# Mutating a minibinder against a GIY-YIG nuclease family protein

The target is a GIY-YIG nuclease family protein from Thermosphaera aggregans.

Target sequence: MSIREDALDSPGCYVLALIVSKNLEVKTRSSFFQIPKGVYFYVGSARGAGGVKARVFRHILRQGGRHWHIDYLLGAEEVYVSGFYAIPSQKEWDCEVEVARALSTALKPIPGFGCTDKVKDVSHLFECNHSLEDCLAIVYELLREKVREPSWFQNI

Starting binder: QDDYEEILALLREAFASGNAVDTLEAAADRLEALFEAIGSDALSDDQLANLLAYAYLPYNRHGVGDPEIRRIARRIWRALERRRRRRR

The predicted pose of the binder on its target:
Amino acid sequence: MSIREDALDSPGCYVLALIVSKNLEVKTRSSFFQIPKGVYFYVGSARGAGGVKARVFRHILRQGGRHWHIDYLLGAEEVYVSGFYAIPSQKEWDCEVEVARALSTALKPIPGFGCTDKVKDVSHLFECNHSLEDCLAIVYELLREKVREPSWFQNI
Amino acid sequence: QDDYEEILALLREAFASGNAVDTLEAAADRLEALFEAIGSDALSDDQLANLLAYAYLPYNRHGVGDPEIRRIARRIWRALERRRRRRR
């Protein structure tokens, strides 16, 4: 047991673990994405006052409207959030960029997804072609190489 | 006066406590009673999200693999989820 009470309060970034149960087409205002059935990981940041907690739980409760690419994806009933990693910010470190870079070493990017303000990044949504359990282990090891003690929160 | 703060305090205690079952159940009971008595406007969107976050903490610390804690956490989840559907 390594969960601290304040693990969710800090500014930082997060990685949502998603199951897409059916091939989807995701149409945003400016983009169009083909999302095959599978296991996915989405990298997001939480720079605001509410920290990782405020952003993640608005996603889980689907309170976000249609602002980010992830909002459109989560609008589909075929998408299940299985849990998330919480990653507190460190000084001099762009968590979202570094985490996306780490995931790209082993997972297949969905090009352009979630990258409107991060033009150097290929994607913030990554497909994992394994079981959920194996994918979680792969992602944990990738995160652990970059950050001290990423925290996993399983969905209720 | 502040049902939200009382429920939040119970969830924080459940995280810290060696007896999370009783404390989570008290939180679930109060949350359900609050919605029964006042209805859909009892909590704001921010309060709903925050209570859910604080249910995730004891669940992930004590409840993964514990059917009793999971059952109670799911009562809390369902109560909060029903509230969010009204807002779509």

All structures here, and all gains and losses in binding, are computed rather than measured.

## Step 1

Q: The starting binder is the first reference. In helix 3, its A49 touches target F57, while its Y56 contacts target F57, I60, F84 and I156 and hydrogen-bonds to N155. True or false: A49V with Y56W would boost predicted affinity.

A: False; predicted affinity goes down, and the variant cannot be placed reliably. Both side chains grow, so crowding is possible, but neither can be singled out.

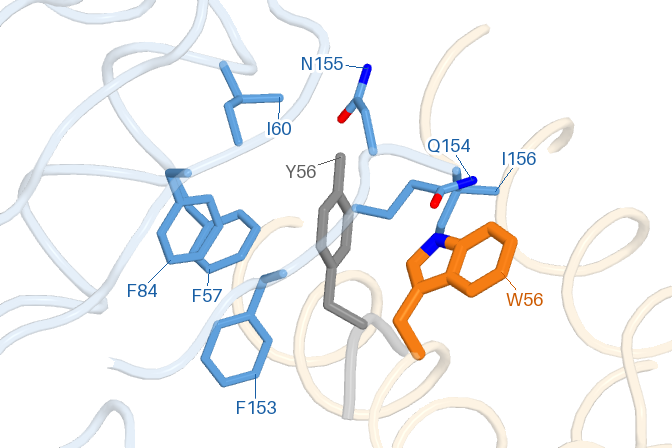
Y56W is overlaid on the reference pose near target F57, I60 and F84, with the old side chain gray, the new one orange and target residues blue. Throughout, dashed lines are the polar contacts of just the one model drawn; the text counts only contacts that most of the models share.

## Step 2

Q: Binder F15, in helix 1, rests against target I3, R4 and E5. Does F15R make this a better binder in the model?

A: No, a far worse one, with no trustworthy pose. Arginine probably cannot replace the ring's packing, and it may repel target R4.

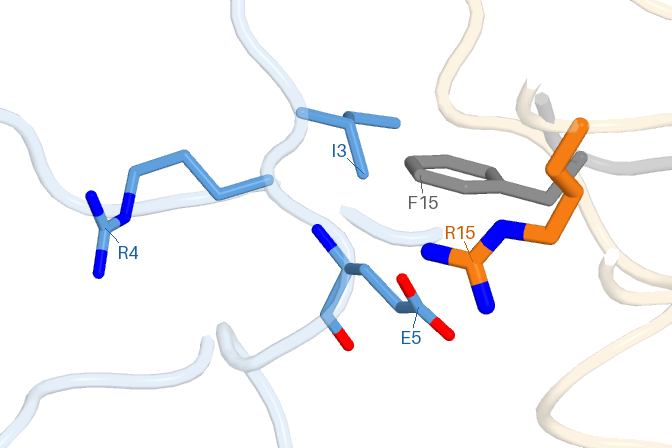
F15R is overlaid on the reference pose beside target I3, R4 and E5.

## Step 3

Q: Binder Y59 (helix 3) touches target I156, and binder W77 (helix 4) touches target I60. Is the Y59F, W77Q variant predicted to strengthen or weaken binding?

A: Predicted to weaken it greatly. The pose is uncertain, so the loss of a hydroxyl cannot be separated from the loss of a large ring.

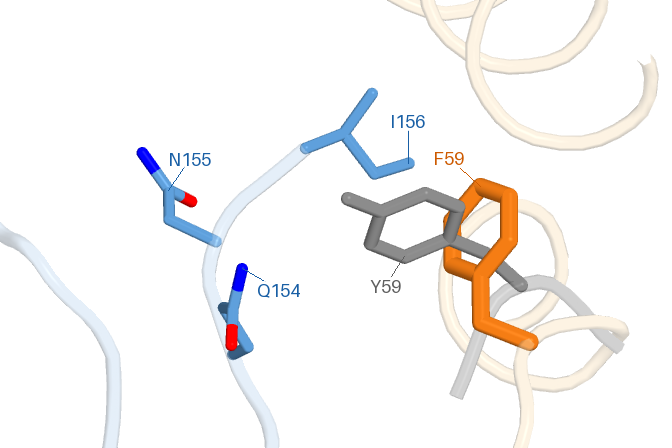
Y59F is overlaid on the reference pose near target Q154, N155 and I156.

## Step 4

Q: Binder R70, in helix 4, has no stable contact with the target. True or false: R70Q would raise predicted affinity.

A: False; predicted affinity drops sharply, and no reliable complex emerges. The contacts do not explain this.

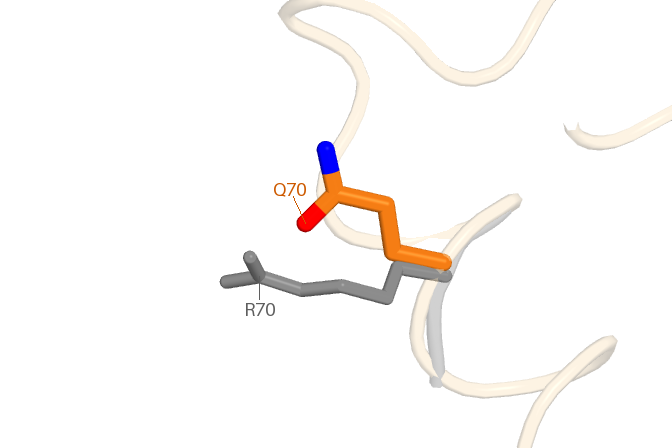
R70Q is overlaid on the reference pose, with no target residue near enough to draw.

## Step 5

Q: In helix 3, binder L48 grazes target L61 and Q63, and binder A49 touches target F57. Do L48Q and A49V improve predicted binding?

A: Yes, they do, and this variant becomes the reference. Q48 hydrogen-bonds to target Q63, while V49 reaches target K53, F57 and R58. The polar partner, the fuller packing or both may help.

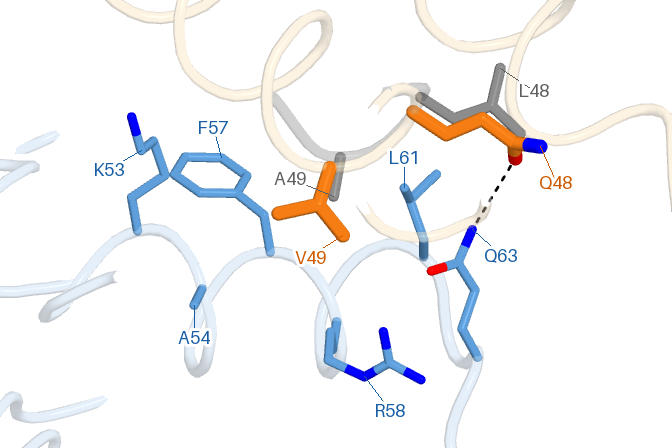
L48Q and A49V appear with target K53, F57, R58 and Q63.

## Step 6

Q: In helix 3, binder L52 lies against target F57 and L61, and binder A53 against target K53 and F57. Are L52I and A53L predicted to strengthen or weaken binding?

A: Predicted to weaken it severely, leaving the pose in doubt. The snug fit around target F57 may not tolerate different branching, extra bulk or the two together.

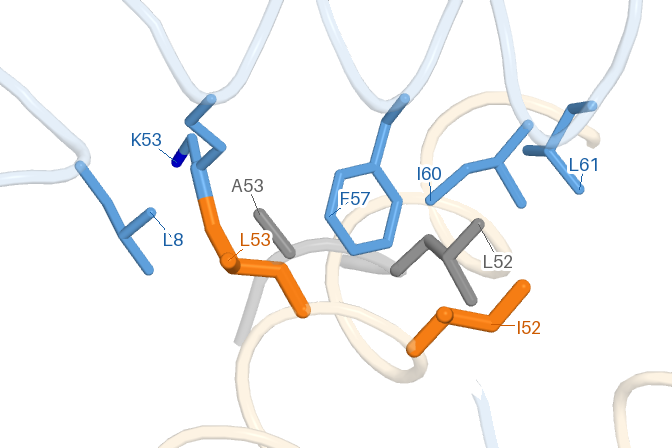
L52I and A53L appear with target K53, F57, I60 and L61.

## Step 7

Q: Binder R84, in helix 4, makes no lasting target contact in the reference. True or false: R84V would increase predicted affinity.

A: False; predicted affinity stays about level, so R84 is retained. V84 touches target L61 and Q63, apparently adding little.

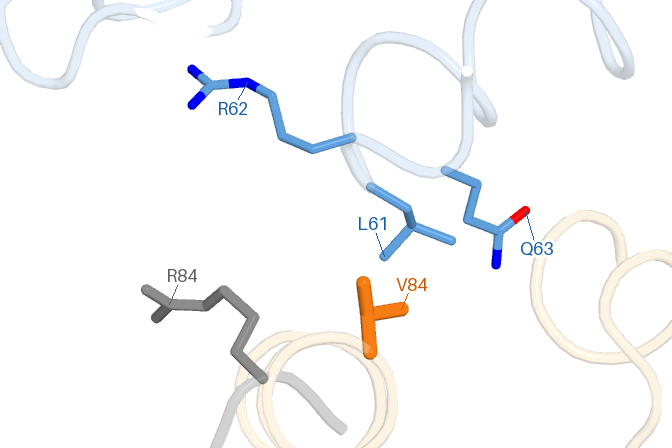
R84V appears near target L61, R62 and Q63, with the old binder overlaid on the new pose.

## Step 8

Q: Binder L57 (helix 3) nestles against target E5 and L8, while binder R83 (helix 4) has no regular partner. Do L57F and R83F make a better binder in the model?

A: No, a much worse one that cannot be docked with confidence. A ring may be too bulky beside target L8, though R83F could also be responsible.

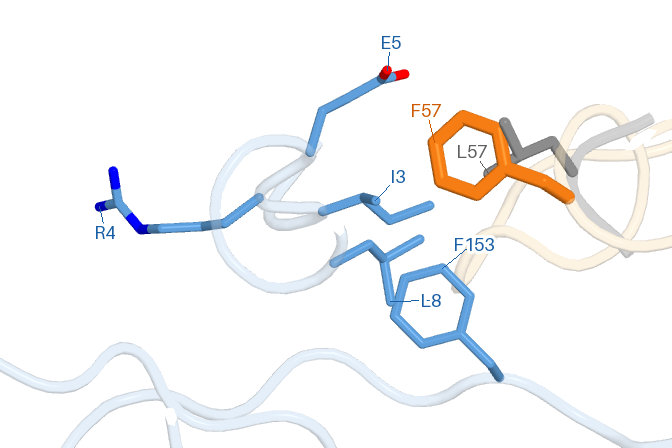
L57F appears with target I3, R4, E5, L8 and F153.

## Step 9

Q: Binder W77, in helix 4, now only brushes target I60. Is W77Q alone predicted to strengthen or weaken binding?

A: Predicted to strengthen it, giving a new reference. Q77 lightly touches target I60, N155 and I156. Binder Y54 gains a hydrogen bond to target E5, and binder V49 loses contact with target K53. Removing an underused ring may let the binder settle differently. The loss in step 3 therefore probably reflects Y59F, the pairing or the earlier background.

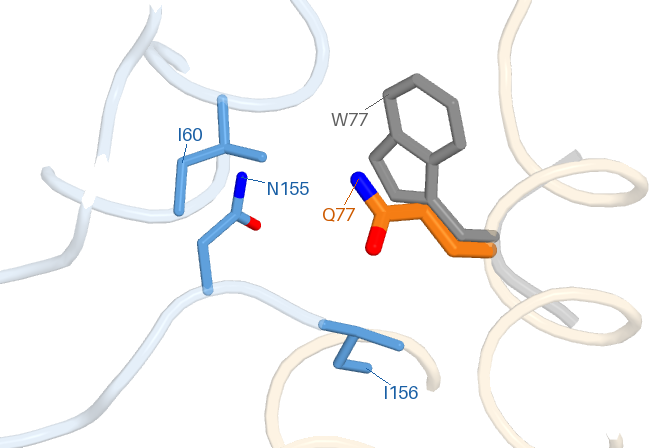
W77Q appears with target I60, N155 and I156.

## Step 10

Q: Binder Y56, in helix 3, still contacts target F57, I60, F84 and I156 and hydrogen-bonds to N155. True or false: Y56W alone would boost predicted affinity.

A: True, predicted affinity goes up, and the mutation joins the reference. W56 loses the hydrogen bond but touches all those residues, plus target G83, F153 and Q154. Its broader ring likely covers this largely hydrophobic patch better, outweighing a lost salt bridge between binder R12 and target E5.

Both mutations from step 1 are now present, so their effect seems to depend on context, perhaps on room freed by W77Q.

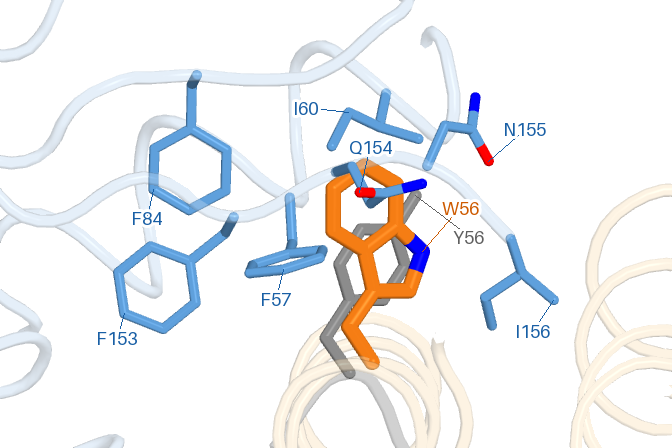
Y56W appears among target F57, I60, F84, F153 and I156.

## Step 11

Q: Binder F15 (helix 1) touches target I3 and E5. Binder R74 (helix 4) leans on target I156 and hydrogen-bonds to its backbone. Do F15N and R74I improve predicted binding?

A: No, they worsen it. N15 hydrogen-bonds to target E5, and binder R61 gains a salt bridge to the same residue, but I74 only skims target I156. The new bonds probably cannot repay the lost packing and backbone bond.

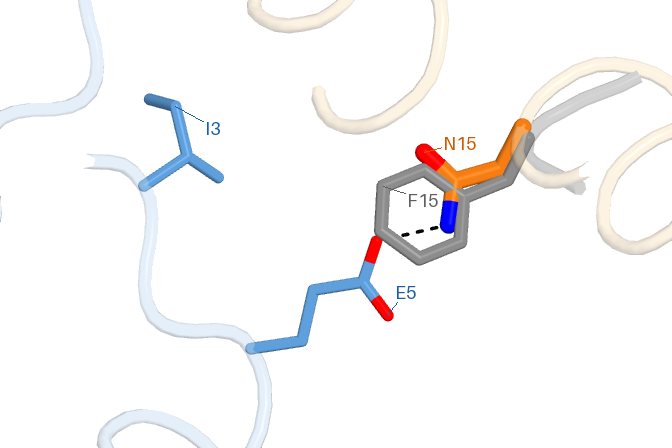
F15N appears with target I3 and E5.

## Step 12

Q: In helix 3, binder D45 rests on target Q63, and binder R61 grazes target I3. Is the D45N, R61E variant predicted to strengthen or weaken binding?

A: Predicted to strengthen it, and both mutations enter the reference. N45 keeps its packing and adds a hydrogen bond to target Q63, while E61 sits loosely by target S2 and R4. The new bond may help, as may a negative charge near R4.

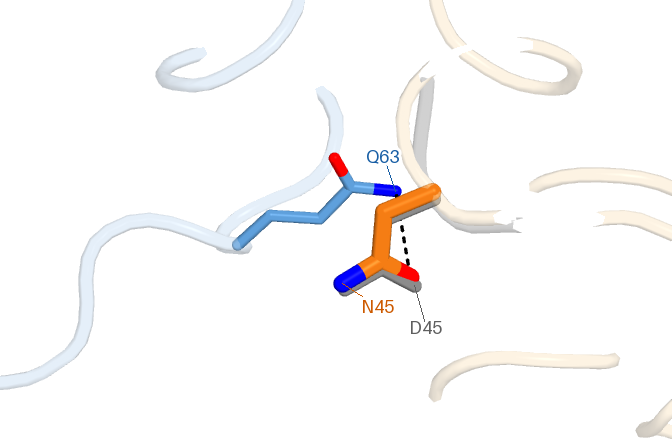
D45N appears with target Q63.

## Step 13

Q: Binder E6, in helix 1, has no consistent target contact. True or false: E6Q would raise predicted affinity.

A: False; predicted affinity is about the same, and E6 stays. Q6 finds no steady partner either, which likely explains the indifference.

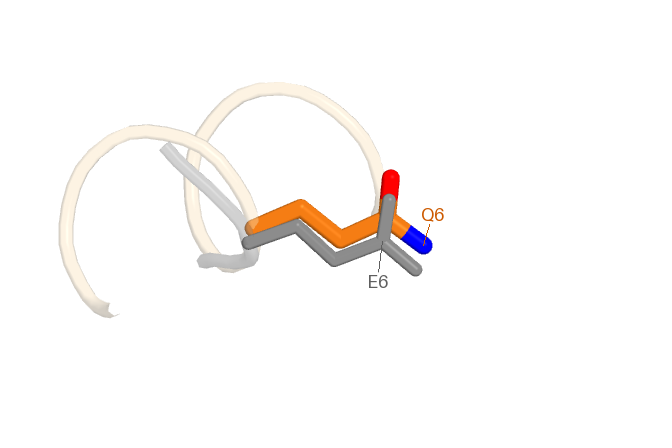
E6Q appears with no target residue close enough to draw.

## Step 14

Q: Binder R70, in helix 4, now lies against target I156. Does R70Y make this a better binder in the model?

A: No, a far worse one. Y70 touches target N155, and binder Y59 gains a hydrogen bond to it, but binder W56 loses target F57, I60 and G83. Since glutamine also fared badly, arginine's length or charge may help maintain the binding arrangement.

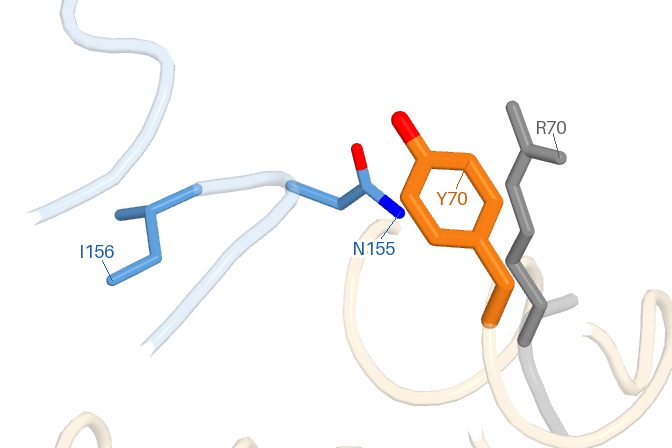
R70Y appears with target N155 and I156.

## Step 15

Q: Binder N50 (helix 3) hydrogen-bonds to target K53, while binder R88, at the chain's end, has no fixed partner. Are N50E and R88Q predicted to strengthen or weaken binding?

A: Predicted to weaken it greatly. E50 forms a salt bridge with target K53, and Q88 remains unpaired. These contacts do not account for the drop.

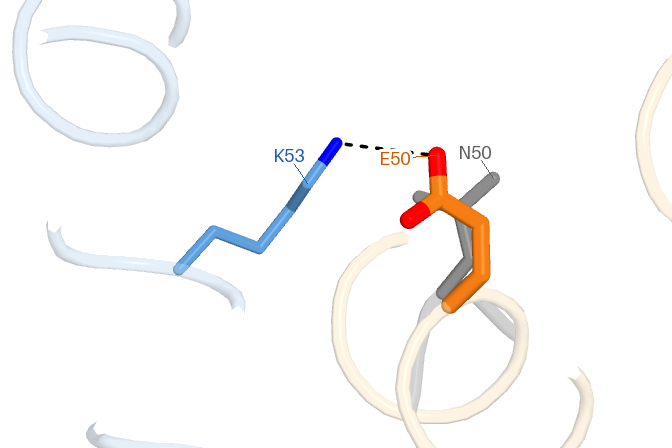
N50E appears with target K53.

## Step 16

Q: Binder N50 (helix 3) hydrogen-bonds to target K53, and binder R74 (helix 4) holds target I156 through packing and a backbone hydrogen bond. True or false: N50F with R74V would boost predicted affinity.

A: False; predicted affinity falls steeply, and no dependable pose is found. Neither new side chain can make those hydrogen bonds, which may explain the loss.

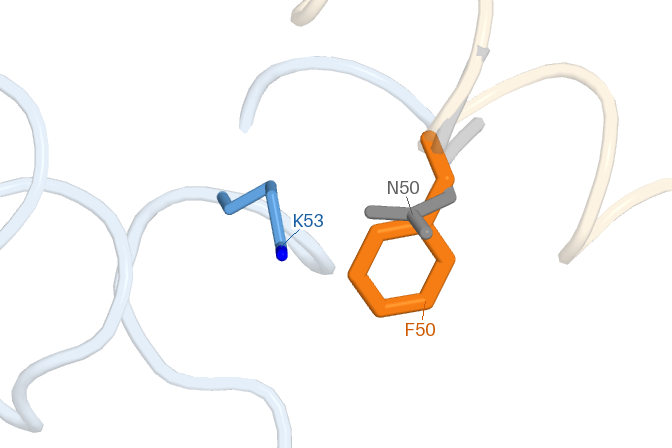
N50F is overlaid on the reference pose beside target K53.

## The final design

The best design is the reference from step 12, carrying D45N, L48Q, A49V, Y56W, R61E and W77Q. It has a confidently modelled interface and is predicted to bind far better than the starting binder.

Final binder: QDDYEEILALLREAFASGNAVDTLEAAADRLEALFEAIGSDALSNDQQVNLLAYAWLPYNEHGVGDPEIRRIARRIQRALERRRRRRR

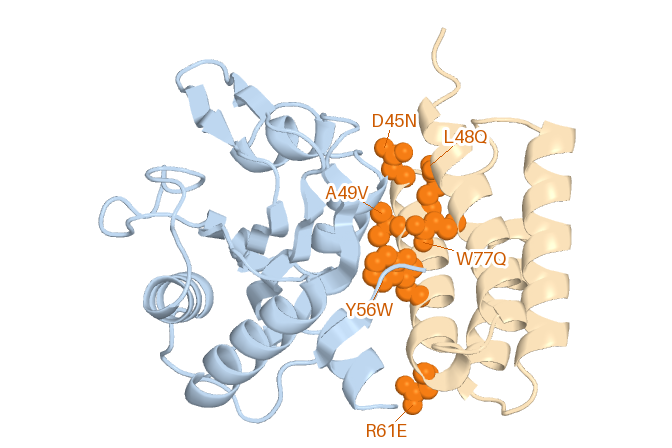
The final complex shows the target in pale blue, the binder in pale orange and the mutated side chains as orange spheres.

## What this target wants

The predictions favor a hydrophobic center on binder helix 3. Tryptophan at 56 spans target F57, I60, F84 and F153, while V49, L52 and A53 fit around target F57, and binder L57 meets target L8.

Around that center, they favor neutral amides: binder N45, N50, N60 and Q77 hydrogen-bond to target Q63, K53, the Q154 backbone and N155, respectively. Binder Y59, R70 and R74 hold target I156, and binder R12, F15 and Y54 engage target E5.

The predictions argue against replacing binder R70, putting arginine at 15 or keeping tryptophan at 77. Evidence from paired mutations also discourages, less firmly, extra bulk at binder positions 53 and 57 and the loss of N50 or R74. A new hydrogen bond or salt bridge alone is no guarantee of better predicted binding.